Mutating a minibinder against a Prunus disease resistance protein

The target was a disease resistance protein of the CC-NBS-LRR class from Prunus.

Target sequence: MALSHFQHLHKLCLKGKIEKLPHVREFPPNLVKLSLIGSELQKDSIVQLERLPYLKMLVLGNQSYKWRELVSFSEGFPQLQVLHLVSLMELEEWTVEENAMMNLKHLKIEDCPRLKIPERLKLSNTVKILEVKYNPFKRWRSPEWTKASKTD

Starting binder: MTITEIIRLILKILRQTAKSLKELEEALEELAKKIGDVKVERKDNSIVVFLLGNGNFVIIKIEDDDD

Predicted structure:
Amino acid sequence: MALSHFQHLHKLCLKGKIEKLPHVREFPPNLVKLSLIGSELQKDSIVQLERLPYLKMLVLGNQSYKWRELVSFSEGFPQLQVLHLVSLMELEEWTVEENAMMNLKHLKIEDCPRLKIPERLKLSNTVKILEVKYNPFKRWRSPEWTKASKTD
Amino acid sequence: MTITEIIRLILKILRQTAKSLKELEEALEELAKKIGDVKVERKDNSIVVFLLGNGNFVIIKIEDDDD
């Protein structure tokens, strides 16, 4: 039995602009939650992070992924259960391969105005999707402009 | 040092010394003494590291798993 034991440092949040995210092999291998807020990731960093073997929750927020396209590859994020996408203003085309994120249970999308939710996830019987949209010019006054889905 | 280089050192510490938050805090405090513009704060179940450098401000929060 290889499960051990330790679970000392399972959650890491990096907030702020980072010139280059270190390669995934430099991260603690037992990481369970990773939050990247405002990090402005290089285009392929997410693909590298997909190899984290025990990651159960990923948050990408506040311009951490600034490209129009994202591919979630087969066998990537094998233990991921929660994905939270927040304020990714440019992400539009998200392709999810057949065996990608096989254990995903909750997808929360908040303020991603261009994002088209992949059909594979919308048709899933096991993924619960919560989407919240805001008008970027009305953040302080008019939440009623955003009615894409049930909100919290 | 760049923010990226400091983060790599912190990740190395996380891989090598993380038997407890106390041991991690001690290792990060030793790193902070060697590198200016790094501040470490301990909270009950987490450590927060503040990095200031080159016009950027980065916050790193490291939490023990309490599920």
């Amino acid at each position: 039995m290889a499960l051990s034991h330790f679970q000392h440092l399972h959650k890491l949040c990096l907030k702020g602009k980072i010139e280059k995210l270190p390669h995934v092999r430099e991260f603690p291998p037992n990481l369970v939650k990773l939050s990247l807020i405002g990090s402005e990731l290089q285009k392929d960093s997410i693909v590298q992070l997909e190899r984290l073997p025990y990651l159960k929750m990923l948050v990408l927020g506040n311009q951490s992924y600034k490209w129009r396209e994202l591919v979630s590859f087969s066998e990537g994020f094998p233990q991921l259960q929660v994905l939270h996408l927040v304020s990714l203003m440019e992400l539009e085309e998200w392709t999810v391969e057949e065996n990608a994120m096989m254990n995903l249970k909750h997808l929360k999308i908040e303020d991603c105005p261009r994002l088209k939710i992949p059909e594979r996830l919308k048709l899933s019987n096991t993924v619960k999707i919560l989407e919240v949209k805001y008008n970027p010019f009305k953040r302080w006054r008019s939440p009623e402009w955003t009615k894409a889905s049930k909100t919290d | 040092m760049t923010i990226t280089e400091i983060i790599r050192l912190i990740l190395k510490i996380l891989r090598q010394t993380a038997k407890s938050l106390k041991e991690l805090e001690e290792a990060l405090e030793e790193l902070a003494k060697k590198i200016g513009d790094v501040k470490v704060e301990r909270k009950d179940n987490s450590i927060v590291v503040f990095l200031l450098g080159n016009g950027n401000f980065v916050i790193i929060k490291i939490e023990d798993d309490d599920d």

All structures and binding effects described here were predicted by computation, and none was measured experimentally.

Step 1 put glutamate in place of the binder's Arg8 and phenylalanine in place of Arg15, both in helix 1, and leucine in place of Ile60 in strand 3. The combination was predicted to be strongly deleterious. Arg8 had formed a salt bridge with target Glu26, Arg15 had hydrogen-bonded to that residue's backbone, and Ile60 had rested against target Leu14. The variant could not be placed reliably, so repulsion between the two glutamates was only one possible cause.

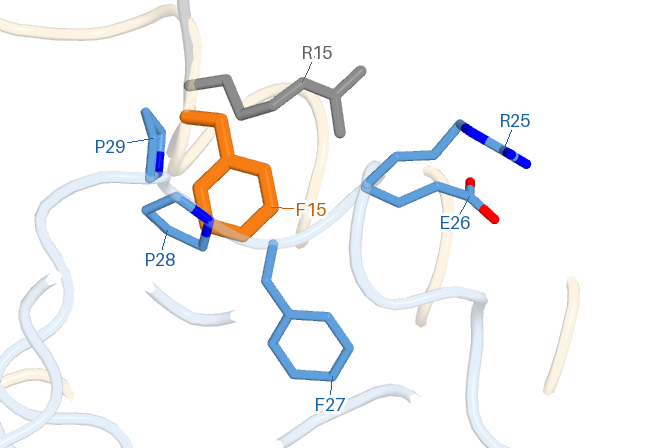
Phenylalanine in place of Arg15, overlaid on the earlier pose near target Glu26 and Phe27, with the old side chain gray, the new one orange and target residues blue. Each close-up shows one of several predicted models, with close polar atoms joined by dashes; the text counts only contacts that most of the models share.

Step 2 tried valine in place of Leu11 in helix 1 of the starting design, and binding was predicted to be much weaker. Leucine had reached target Pro22, Glu26 and Phe27, whereas valine missed Pro22, and binder Arg15 rearranged its contacts. The shorter side chain probably underfilled this patch, and its beta branching is less suited to a helix.

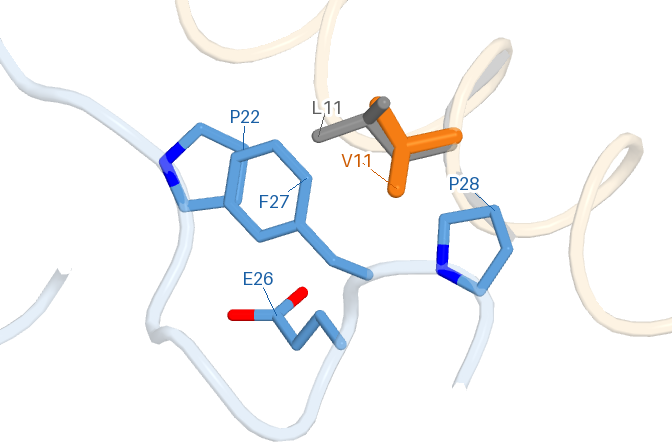
Valine in place of Leu11 near target Pro22, Glu26 and Phe27, with the old binder overlaid on the new pose.

In step 3, threonine in place of Phe57 in strand 3 was predicted to be neutral and was not kept. Both residues only grazed target Lys15 and Gly16, suggesting that the ring contributed little.

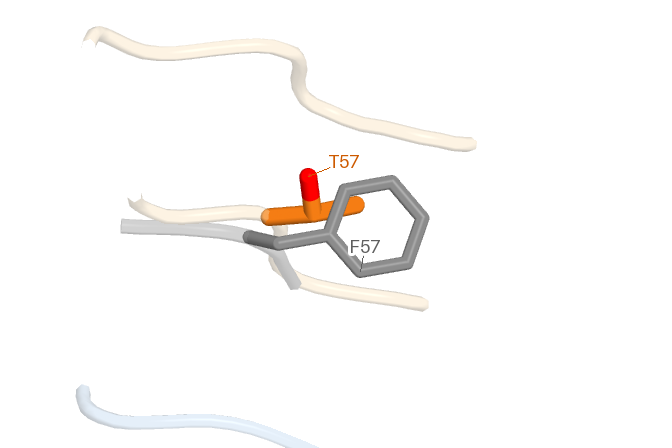
Threonine in place of Phe57, with no target residue near enough to draw.

Step 4 combined methionine in place of Ile7 and tyrosine in place of Leu14 in helix 1 with arginine in place of Leu24 in helix 2. This variant was predicted to bind far more weakly. The original residues had made nonpolar contacts: Ile7 with target Ile18 and Pro22, Leu14 with target Pro28, and Leu24 with target Leu9. Added bulk or charge may have spoiled that fit, but no dependable pose emerged to show how.

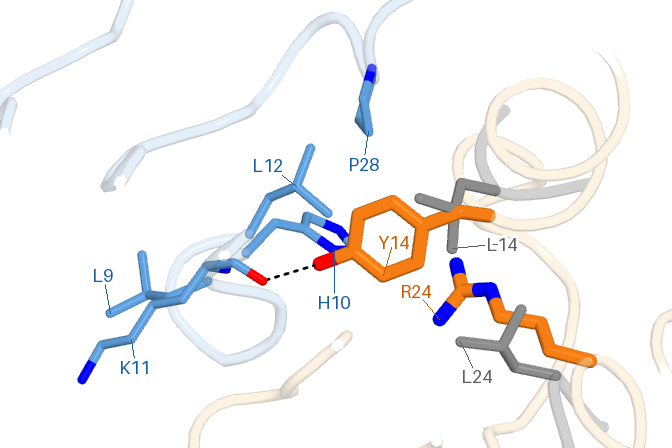
Tyrosine in place of Leu14 and arginine in place of Leu24, with target Leu9, Leu12 and Pro28.

Step 5 introduced histidine in place of Thr2 near the N-terminus, tyrosine in place of Arg15, and glutamate in place of Asn56 in strand 3. Together they were predicted to be deleterious. Tyr15 lay against target Glu26, Phe27 and Pro29 but lacked arginine's hydrogen bond to the backbone. Glu56 met target Lys17, while His2 made no lasting contact. Binder Thr4 also lost its hydrogen bonds to target Glu19, so the new packing may not have repaid the polar losses.

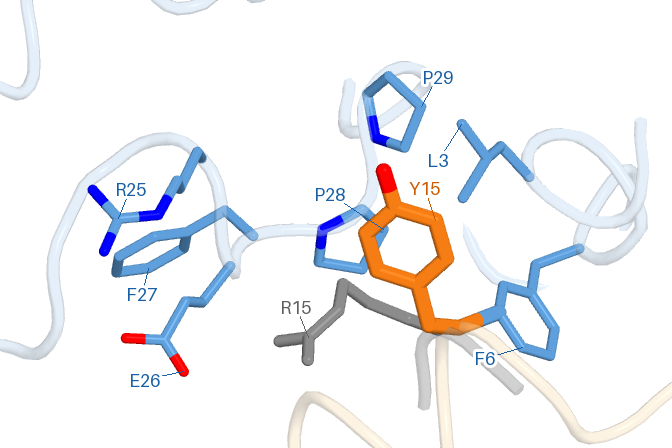
Tyrosine in place of Arg15, with target Glu26, Phe27 and Pro29.

With arginine in place of Val58 in strand 3, step 6 was predicted to weaken binding. Arginine kept valine's contact with target Gly16 and added packing and a hydrogen bond at target Lys17. However, binder Thr4 again let go of target Glu19, which plausibly outweighed the local gain.

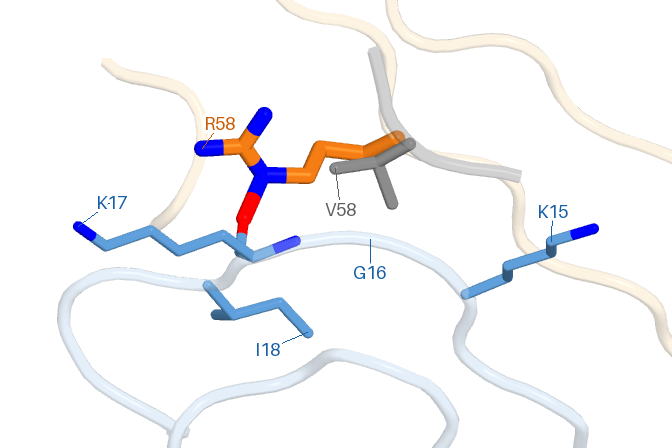
Arginine in place of Val58, beside target Gly16 and Lys17.

Step 7 put tyrosine in place of Leu11, phenylalanine in place of Leu21 in helix 2, and valine in place of Ile62 in strand 3. The predicted effect was severely deleterious. Leu11 had fitted against target Pro22, Glu26 and Phe27, Leu21 had touched target Leu9, and Ile62 had made only glancing contact. The aromatic rings may have crowded the interface, though without a credible pose this remained a guess.

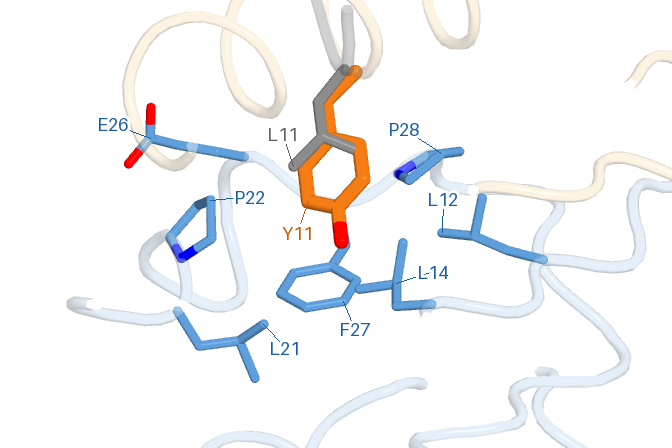
Tyrosine in place of Leu11, with target Pro22, Glu26 and Phe27.

Step 8 used tyrosine in place of Arg8, alanine in place of Val58 and leucine in place of Ile62, and the result was predicted to bind more weakly. Tyr8 still touched target Glu26 but could not form the salt bridge, and Ala58 scarcely reached target Gly16. Leu62 gained packing against target Leu12, apparently too little to compensate.

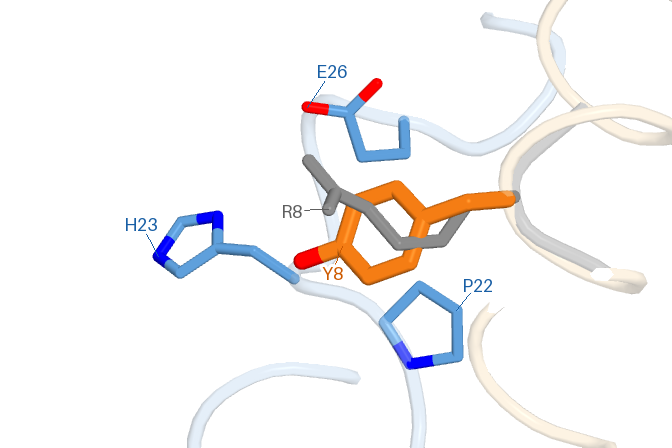
Tyrosine in place of Arg8, near target Pro22, His23 and Glu26.

In step 9, alanine in place of Ser20, threonine in place of Asn56 and asparagine in place of Asp65 were predicted to be neutral overall. Loop position 20 stayed off the target, and position 56 remained peripheral. In the tail, Asn65 kept aspartate's hydrogen bond to target His10 and added another to target Lys11, without evident benefit.

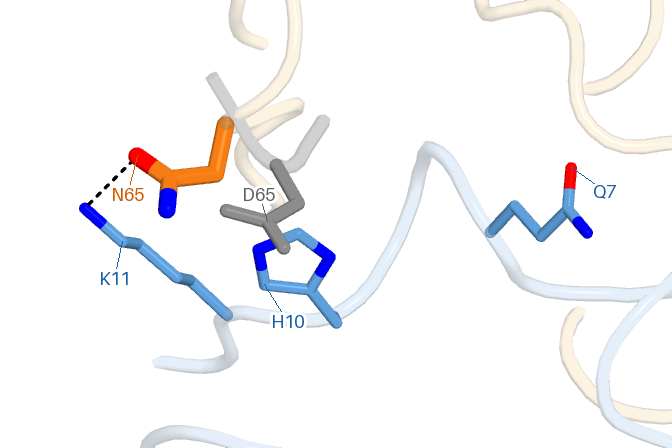
Asparagine in place of Asp65, near target His10 and Lys11.

Step 10 brought glycine in place of Ile3 in helix 1, with lysine in place of Glu63 and methionine in place of Asp66 in the tail. Predicted binding was about unchanged, leaving the starting design as the running best. Positions 3 and 66 had little or no contact before or after. The pose shifted, and binder residues 59 and 63 lost backbone pairing with target Lys15 and Lys11. New hydrogen bonds from binder Thr4 and Asn56 to the target backbone may have offset this.

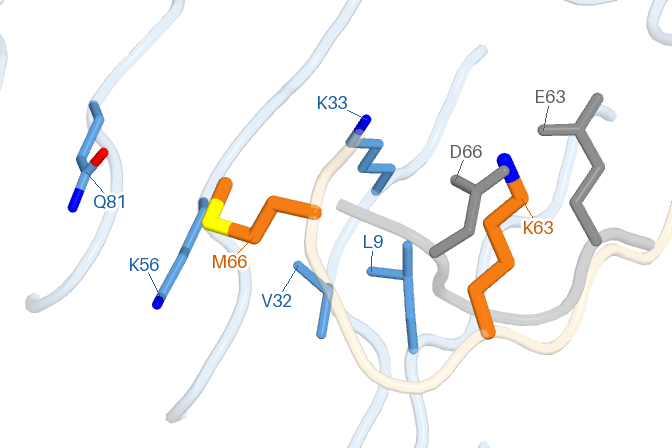
Lysine in place of Glu63 and methionine in place of Asp66, with target Leu9, Val32 and Lys33 and the old binder overlaid on the new pose.

Step 11 tried serine in place of Ile3, which was predicted to be beneficial and became the running best. Isoleucine had merely brushed target Glu19, whereas serine hydrogen-bonded to it through both backbone and side chain. Binder Asn56 also gained a bond to that glutamate. A hydroxyl beside the free amide groups at the start of a helix suits a carboxylate, which likely explained the gain.

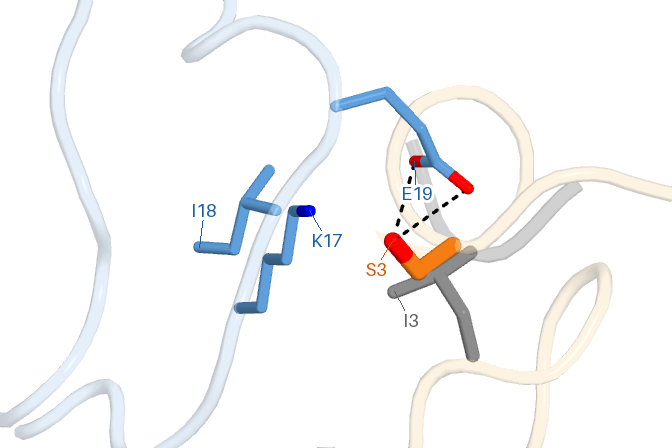
Serine in place of Ile3, with target Lys17, Ile18 and Glu19.

On the Ser3 design, step 12 added valine in place of loop residue Ala18, lysine in place of Leu24 and glutamine in place of Glu63. Weaker binding was predicted. Of the three, only Glu63 had been firmly engaged in the running best, pairing with the backbone of target Lys11, and none of the replacements held a contact. As the pose moved, the binder's Ser3 and Asn56 side chains released target Glu19, and its Leu14 left target Pro28, possibly accounting for the loss.

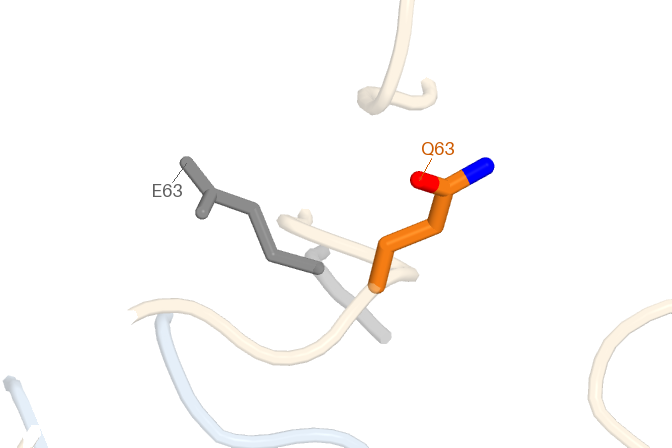
Glutamine in place of Glu63, with the old binder overlaid on the new pose and no target residue close enough to draw.

Aspartate in place of Ser20, in step 13, was predicted to be neutral and was not retained. Serine had made no stable contact, and aspartate only skimmed target His8.

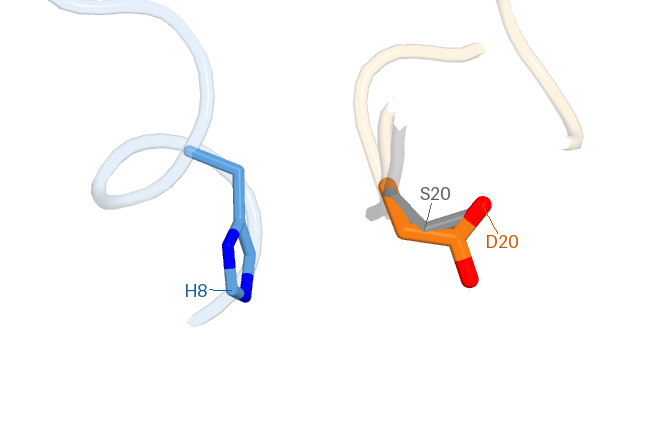
Aspartate in place of Ser20, near target His8.

Step 14 put tryptophan in place of Asn56, a mutation predicted to be deleterious. Both residues leaned on target Lys17, but tryptophan lacked the hydrogen bond to target Glu19, which probably mattered in this pose.

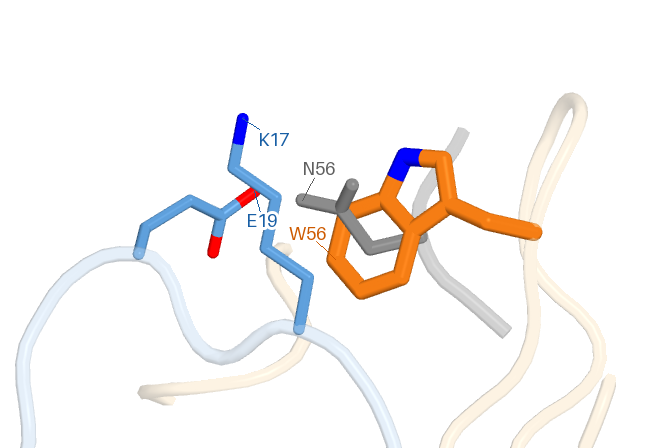
Tryptophan in place of Asn56, with target Lys17 and Glu19.

Step 15 combined glutamate in place of both Phe57 and Lys61 in strand 3 with proline in place of Asp65. The variant was predicted to bind more tightly and became the running best. The pose shifted and the strand changed register. Lys61 had paired with the backbone of target Cys13, whereas Glu61 paired with target His10 and Lys11, and position 57, previously marginal, now paired with target Lys15. Residue 65 moved from target His10 and Lys11 to target Phe6. Each glutamate lay against a target lysine, so complementary charge may have helped, but none of these mutations was tested alone.

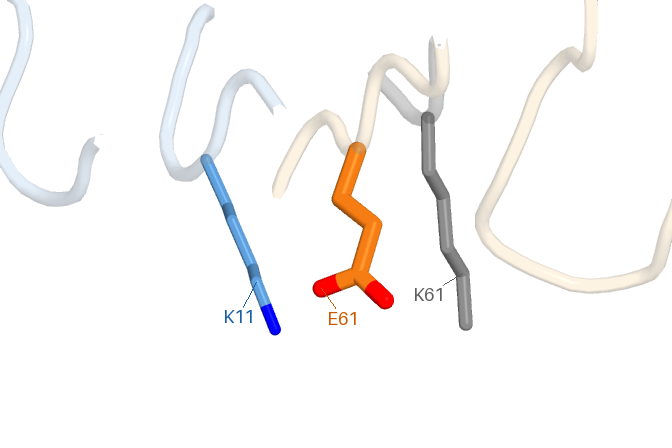
Glutamate in place of Lys61 beside target Lys11, with the old binder overlaid on the new pose.

In step 16, histidine in place of loop residue Lys19 was predicted to be neutral, so the running best stood. Neither residue engaged the target consistently. The side chain of binder Ser3 lost its bond to target Glu19 at no apparent cost.

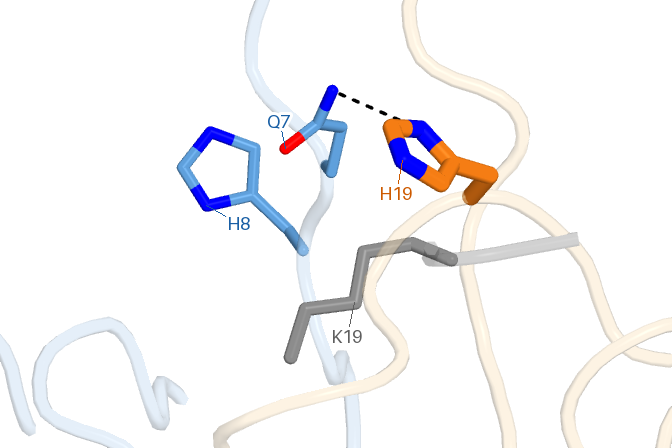
Histidine in place of Lys19, with target Gln7 and His8.

The best design overall came from step 15 and carried Ser3, Glu57, Glu61 and Pro65. It had a confidently modelled interface and was predicted to bind far more tightly than the start.

Final binder: MTSTEIIRLILKILRQTAKSLKELEEALEELAKKIGDVKVERKDNSIVVFLLGNGNEVIIEIEDPDD

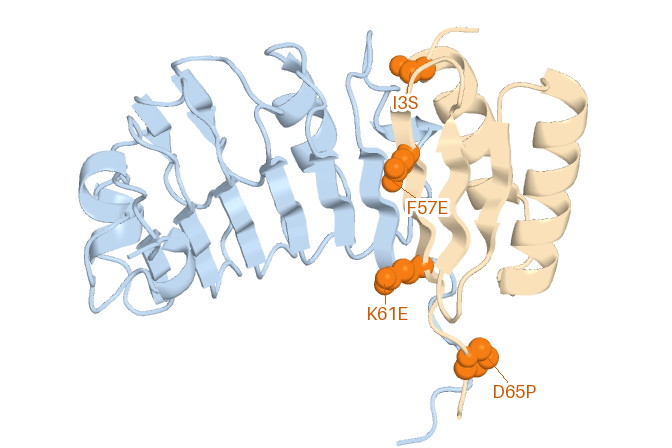
The final complex, with the target pale blue, the binder pale orange and the side chains that differ from the start as orange spheres.

Taken together, the predictions favored a binder that held this target with a helix and a strand. On the helix, they favored small hydroxyl residues at positions 3 and 4 for target Glu19, and arginines at 8 and 15 for target Glu26. Between these, aliphatic Ile7, Leu11 and Leu14 covered target Ile18, Pro22, Phe27 and Pro28. The case for Leu11 was the most direct, since the arginines and the other two aliphatic residues were only changed in combinations, and Thr4 was never changed.

On the strand, the predictions favored backbone pairing from binder positions 57, 59 and 61, continuing into 63, along the target from Lys15 to His8. The preferred design had asparagine at 56, valine at 58, and glutamates at 57 and 61 beside the target's lysines. The predictions disfavored shortening Leu11, large residues at 56 or 58, and combinations that put aromatics on the helix's binding face or pulled its first turn away from target Glu19.